Q: The target is a Bacteroidota tRNA1(Val) (adenine(37)-N6)-methyltransferase, possibly one domain of it: MSHPFFQFKQFTVFHDRCAMKVGIDGVTLGAWTPVDNAKKILDIGTGTGLIALMLAQRSTAEIDALDIDKQAIEQARFNVENSAWKNRIRLFETSLQEYHSVCTTAYDVLVCNPPYFINSKKSPIVARNMARHAESLTHEELIDLSFDLLKPDGTLCVILPVEEGLQAISHALASNWYAHQMVFVFPKPAAKAKRLLIQLGKKEKITRISRLAIETEQRHEYTDEYKNLVKNFYLKL

The starting design is a 69-residue minibinder: MKKKKKKRKKRKKKKGGKTKKNDKKFQRALKKLKEFADLINYGNYSEQAKLMRELLELMRELFKKSKKK

Predicted complex (target, then binder):
Amino acid sequence: MSHPFFQFKQFTVFHDRCAMKVGIDGVTLGAWTPVDNAKKILDIGTGTGLIALMLAQRSTAEIDALDIDKQAIEQARFNVENSAWKNRIRLFETSLQEYHSVCTTAYDVLVCNPPYFINSKKSPIVARNMARHAESLTHEELIDLSFDLLKPDGTLCVILPVEEGLQAISHALASNWYAHQMVFVFPKPAAKAKRLLIQLGKKEKITRISRLAIETEQRHEYTDEYKNLVKNFYLKL
Amino acid sequence: MKKKKKKRKKRKKKKGGKTKKNDKKFQRALKKLKEFADLINYGNYSEQAKLMRELLELMRELFKKSKKK
């Protein structure tokens, strides 16, 4: 049986009570998201609470975390209650659409690791659930609703597959956003980029474009840049 | 609240209602962005990043002019 948890230096994430597991995209986004001087953060689609916990470690912010899935929220509550930051993280079982309609809080940072699943190898029940989640929040809807939830200096940070990320950036540019950062994420230096880390903001800035390779060409060996990014989280590098 | 809901609904409707014209400009811009992104994989990184930034600024200016009409 695989481990029911993933242990980090300062906290542990259990994932035995829901379908979600700790994955490289969530860790990378949580470690990368700029949160300097942030006081209010919203984690959209929190799942196990992984990103909320990582951002609590990296900041002094109050963190609100949303998920539509009851089992995800139950798992996240367990992980948050067993962490050093339970008094700074609030959990809400809700959709972003519902939250947007009632929320009066403005945030410094919104963060989201949106789902992008392929259902060809799953049971009809699992495929139906994944399709329902995918239809609950589009990339365009995430961007549009986030605009209203951000302070003037606030930013939205996401990780997406490259093609979807380029579509999201194009939508944002047509919708009064500025792209502050684009990070092309490579599994290995010689491979094609598989992910984009994207920071969008309301104020004009020169876009910083960069690369991040996760592993070297050697199997199971992180690059120095990736080690530096996640050094305060992973036990073994 | 009513103004906020009307603004949000109008914003979504406005984007959907302009799909044909914005779709052509949007799709051309997206195609160019994809081509430049592919060059990040193969070319001199510094030069490709510069070209990508220039494209993003041109896309934003294009969309800004379209909104004023």

Where do they meet?

A: The binder's third and fourth helices and the loop between them cover a target helix bearing L166, S170 and L173, and strands bearing F184 and I209. Residues numbered above 69 are always the target's, and the rest the binder's. Every structure and binding outcome here comes from computation rather than measurement. The best design so far serves as the template.

Q: Would I40F tighten or loosen the grip on the target?

A: Tighten it, the prediction says, so this becomes the template. In the loop, I40 touches only F184, while phenylalanine also reaches F186 and I209. The ring probably covers this hydrophobic patch better, outweighing the loss of R60's hydrogen bonds.

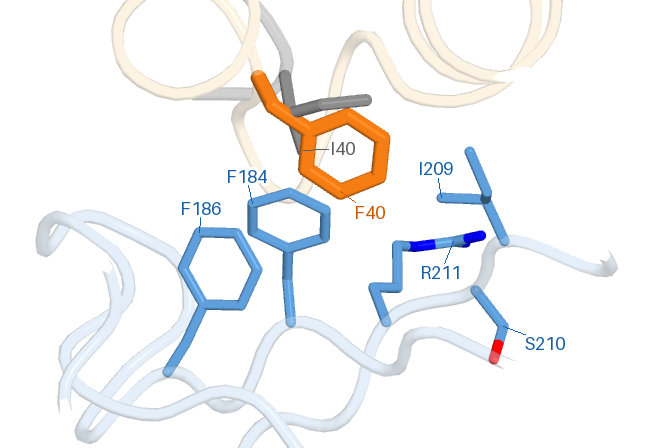
I40F beside F184, F186 and I209, with the old side chain gray, the new one orange and target residues blue. Each close-up shows one of several predicted models, with close polar atoms joined by dashes; the text counts only contacts that most of the models share.

Q: If we introduce R60W, should we expect the binder to improve?

A: No, expect a steep decline. R60, in the fourth helix, lies against L173 and Y178, and the variant cannot be placed reliably. A rigid indole may not fit where a flexible arginine does.

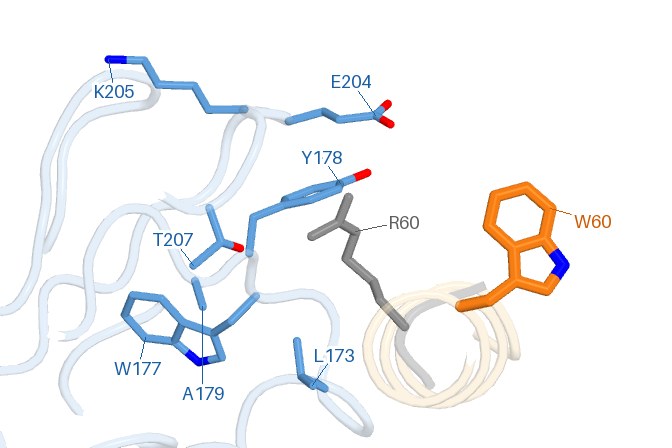
R60W overlaid on the template's pose, near L173 and Y178.

Q: Does F40W+Y45F+K64Q outperform the template?

A: It is predicted to underperform badly. W40 keeps the same partners, F45 in the fourth helix gains hydrophobic ones, and position 64 stays peripheral. However, K34 loses L166 and Y42 loses E225, so the altered rings may unsettle their neighbours.

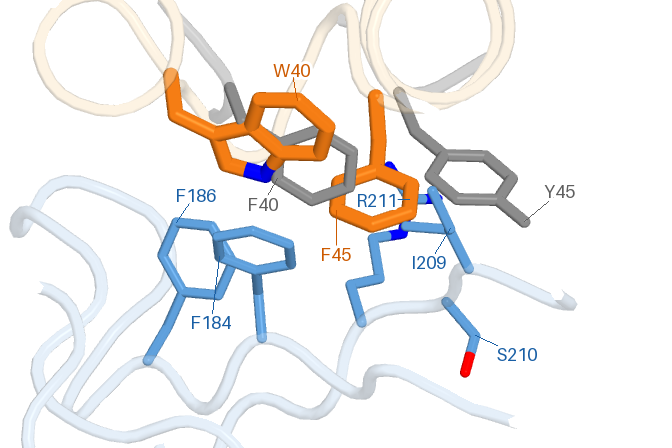
F40W+Y45F among F184, F186, I209 and R211.

Q: Would F26Y+A49N strengthen or weaken the hold?

A: Weaken it greatly, in the prediction, with no dependable pose. F26 in the third helix rests on S170, and A49 in the fourth on I209. Asparagine may be too large and polar there, though the new hydroxyl at 26 could also matter.

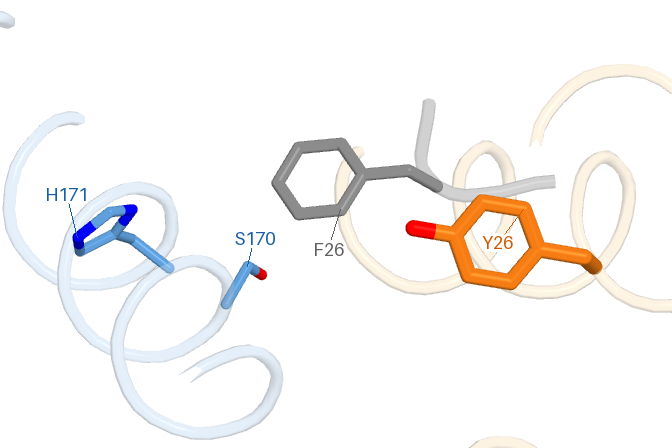
F26Y overlaid on the template's pose, near S170 and H171.

Q: Should we expect a gain from L56A+E57N+R60K?

A: No, expect a large decline and an uncertain placement. In the fourth helix, L56 grazes a hydrophobic patch including L173 and M182, while E57 has no steady partner. Shrinking L56 or changing R60's fit against Y178 could be responsible.

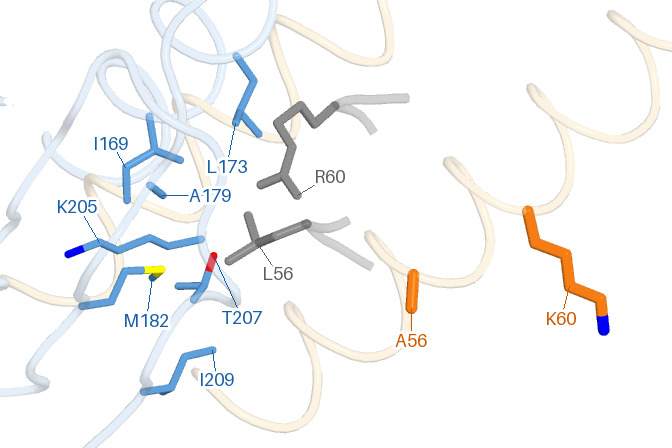
L56A+R60K overlaid on the template's pose, near L173, M182 and I209.

Q: Is it fair to say that M52E+R53K beats the template?

A: No, its predicted binding is far worse, and no clear pose emerges. In the fourth helix, M52 sits on F184 and I209, and R53 on I206 and T207. Burying glutamate's charge is the likelier problem, although the edits are not separated.

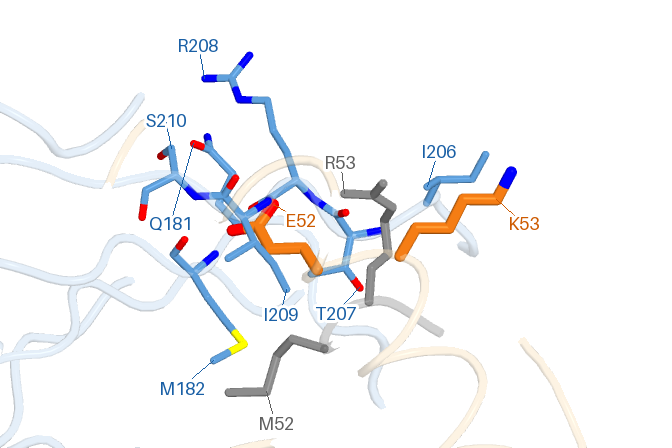
M52E+R53K overlaid on the template's pose, near I206, T207 and I209.

Q: Would L30F+R53Q tighten or loosen the grip?

A: Tighten it, as modelled, and both edits join the template. L30 in the third helix only brushes L166 and S170, whereas F30 settles onto both and Q167. Q53 keeps I206 and hydrogen-bonds to the T207 backbone. Elsewhere, A37 gains L166 and M59 gains L173, while F26 eases off S170. Either the broader ring or the new bond could explain the gain.

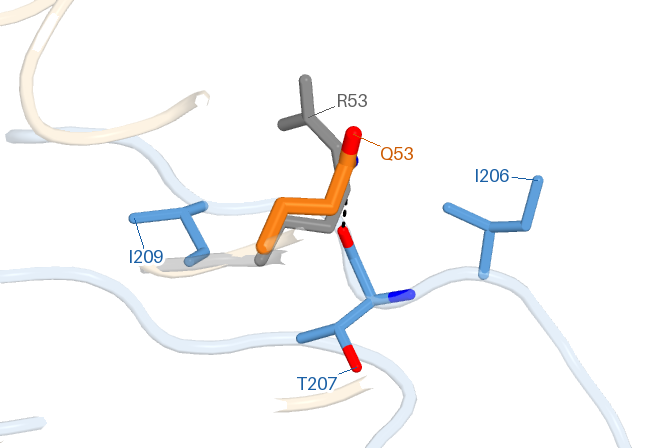
R53Q beside I206, T207 and I209.

Q: With F26K+F63I+K67T, should the binder improve?

A: No, expect a sharp decline. K26 gains a hydrogen bond to H171 and I63 trades S175 for L173, but T67 gives up the bond to N176. F30 also loses S170, M52 loses F184, and the salt bridge from D38 to K192 breaks. These scattered losses probably outweigh the gains.

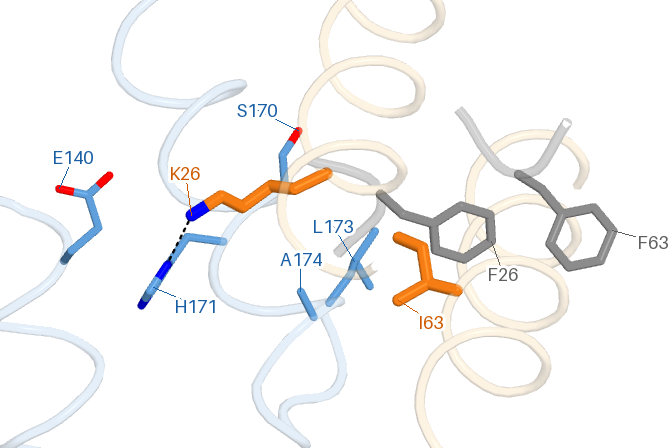
F26K+F63I near S170, H171, L173 and A174, with the old binder overlaid on the new pose.

Q: Does F40M+R60E outperform the template?

A: It falls far short in the prediction, without a trustworthy pose. Methionine removes the ring lying on F184, F186 and I209, while glutamate reverses the charge beside L173 and Y178. Either could be costly.

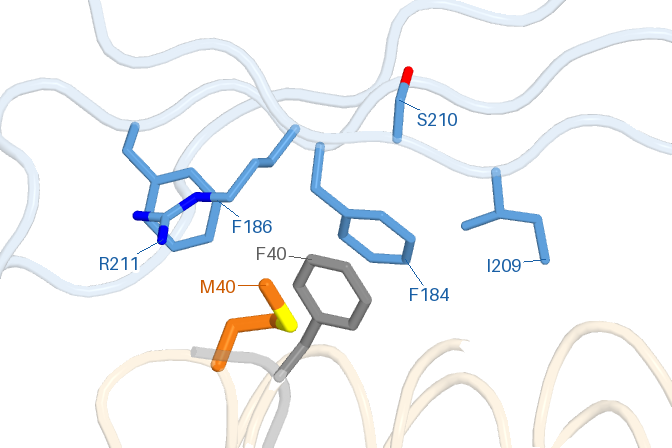
F40M beside F184, F186 and I209.

Q: Would K2I+Y42R firm up or loosen the hold?

A: Loosen it, by prediction. Position 2 has no steady contact either way. Y42, in the loop, lies against F186, P189, R211, A213 and E225, hydrogen-bonding to E225 and, through the backbone, to R211. Arginine loses all this and sits near the similarly charged K192, which probably explains the decline.

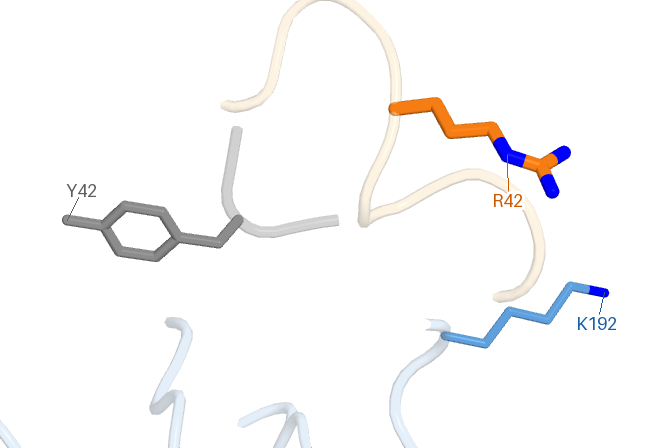
Y42R near K192, with the old binder overlaid on the new pose.

Q: If we introduce R8S, should we expect improvement?

A: No, expect no meaningful change, so the template stays. Neither side chain at this first-helix position steadily touches the target.

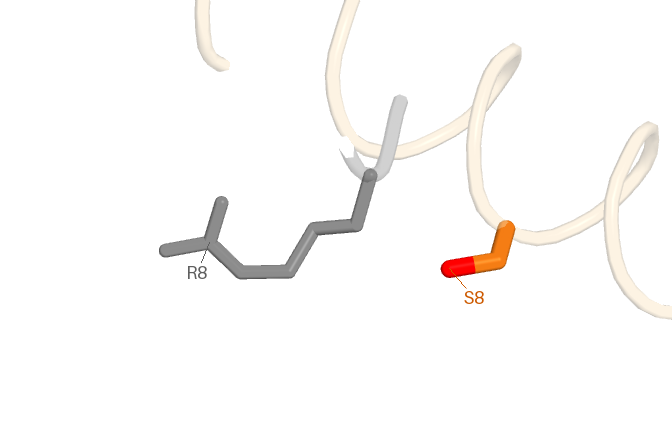
R8S, with the old binder overlaid on the new pose and no target residue close enough to draw.

Q: Does Y42F+Y45F do better than the template?

A: No, it is predicted to do worse. Both rings lose their hydroxyls. F42 keeps most partners but loses E225, and although F45 adds F184 and I209, A37 and F40 lose packing. The missing bond to E225 may matter, but Y45F could share the blame.

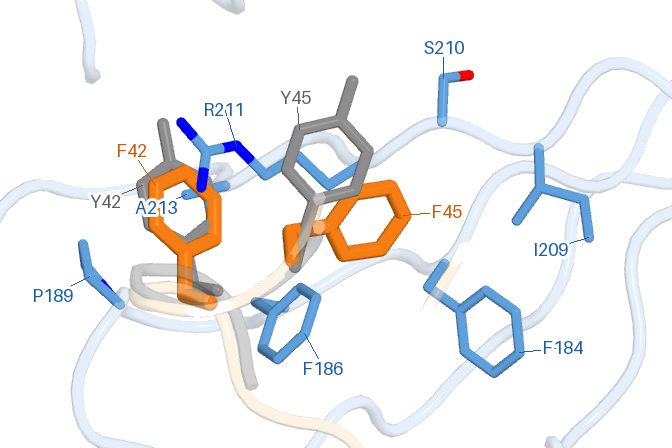
Y42F+Y45F among F184, F186, P189 and R211.

Q: Would F26L+R60K+K64F tighten or loosen the grip?

A: Loosen it severely, in the prediction, leaving the pose unresolved. F26 touches only lightly in this template, but R60 leans on L173 and Y178, and K64 forms a salt bridge with E204. Disturbing those fourth-helix contacts is a plausible cause.

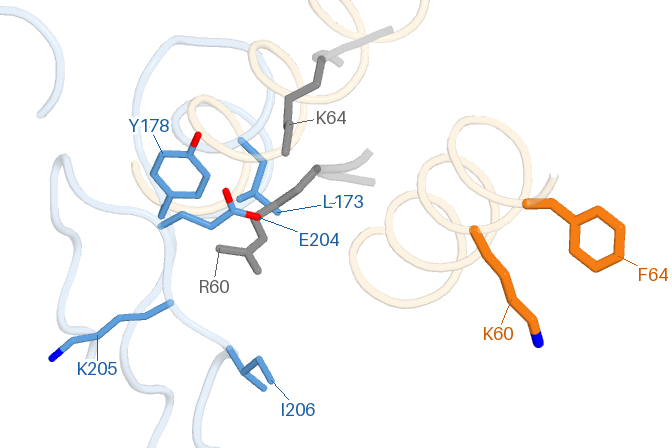
R60K+K64F overlaid on the template's pose, near L173, Y178 and E204.

Q: Should we expect K10T+N44D+F63D to help?

A: Yes, improvement is expected, and this becomes the template. Positions 10 and 44 have no steady contacts before or after, and D63 keeps A174 while losing S175. F40 gains R211, and K67 hydrogen-bonds to the A174 backbone. Each edit lowers the binder's large positive charge, which might help, but the contacts do not clearly explain the gain.

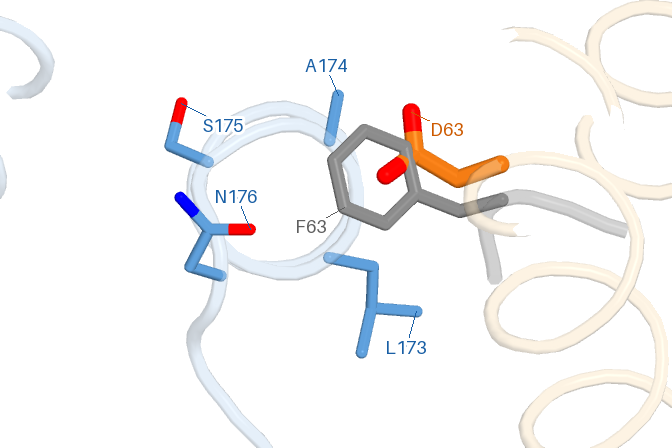
F63D beside L173, A174, S175 and N176.

Q: Does Y42A outperform that template?

A: No, it is predicted to be far weaker, with no reliable placement. Alanine cannot span F186, P189 and A213 or reach E225. This lone edit suggests that the tyrosine anchors the loop.

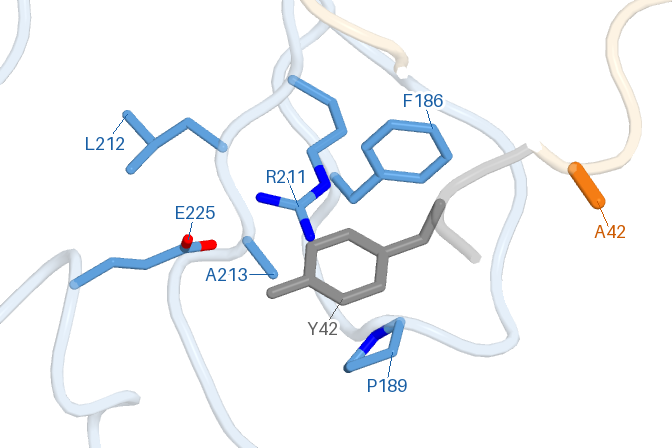
Y42A overlaid on the template's pose, near F186, P189, A213 and E225.

Q: Would K7F strengthen or weaken the hold?

A: Likely neither, the prediction says, and it is not kept. Neither residue engages the target from the first helix, so the ring seems to have nothing to rest on.

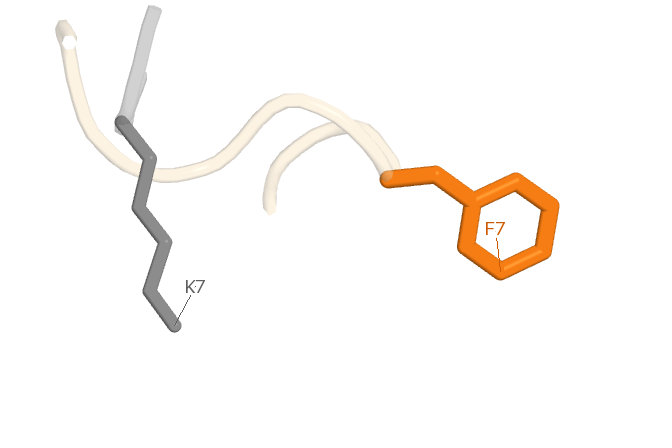
K7F, with the old binder overlaid on the new pose and no target residue close enough to draw.

Q: If we introduce R11V+N41R+Y42A, should the binder improve?

A: No, expect a large decline and no settled pose. R11 has no steady partner and N41 only skims F186. Losing the Y42 ring is probably enough, since Y42A alone has a similar effect.

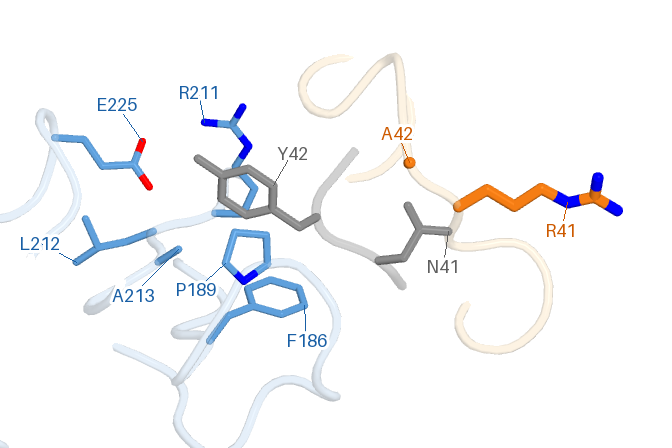
N41R+Y42A overlaid on the template's pose, near F186, P189 and E225.

Q: Does N41R alone beat the template?

A: No, its computed binding is far worse. Arginine loses the light touch on F186 and the binder shifts, parting F26 from L173, F40 from R211 and Y45 from S210. N41's own contact hardly explains this; it may help shape the loop between F40 and Y42.

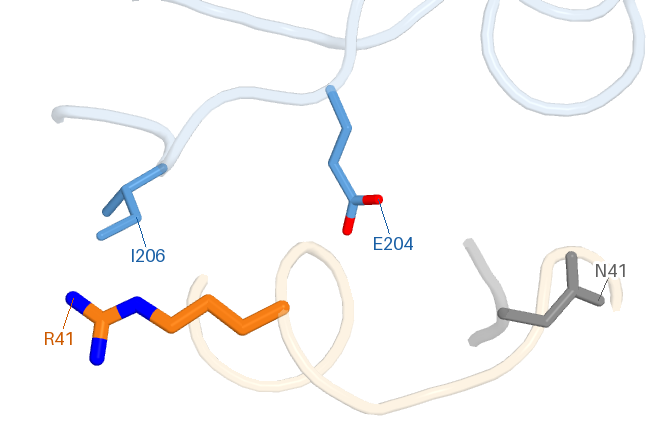
N41R with E204 and I206, the old binder overlaid on the new pose.

Q: Which design comes out best?

A: The one carrying K10T+L30F+I40F+N44D+R53Q+F63D, which has a confidently modelled interface and is predicted to bind far better than the start. Its sequence is: MKKKKKKRKTRKKKKGGKTKKNDKKFQRAFKKLKEFADLFNYGDYSEQAKLMQELLELMRELDKKSKKK

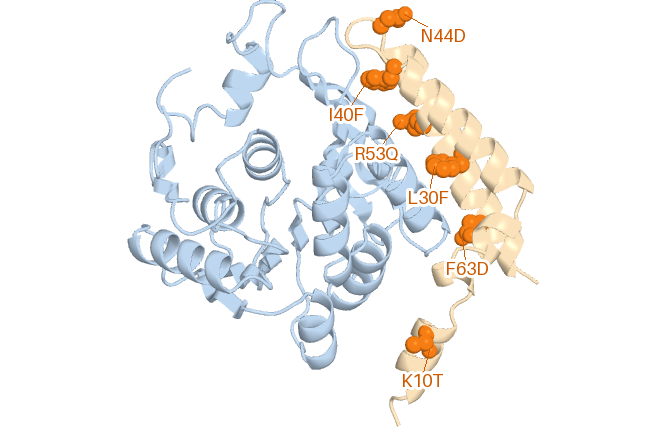
The final complex, with the target pale blue, the binder pale orange and side chains that differ from the start as orange spheres.

Q: What does this target want from a binder?

A: The predictions favor an aromatic loop over the target's strands: phenylalanine at 40 on F184, F186 and I209, tyrosine at 42 reaching P189 and E225, and asparagine between them. Nearby, they favor nonpolar A49 and M52 against I209, and arginine at 60 on L173 and Y178. Phenylalanine at 30 on the target helix and glutamine at 53 bonding to T207 are favored as a pair. Salt bridges from D38 to K192 and K64 to E204 border the best interface.

They disfavor alanine at 42, arginine at 41 and tryptophan at 60. Combined edits also caution, less directly, against charge at 42 or 52, a polar residue at 49, removing the hydroxyls at 42 and 45, and other replacements for F40 or R60. Single edits at 7 and 8, away from the target, make little predicted difference.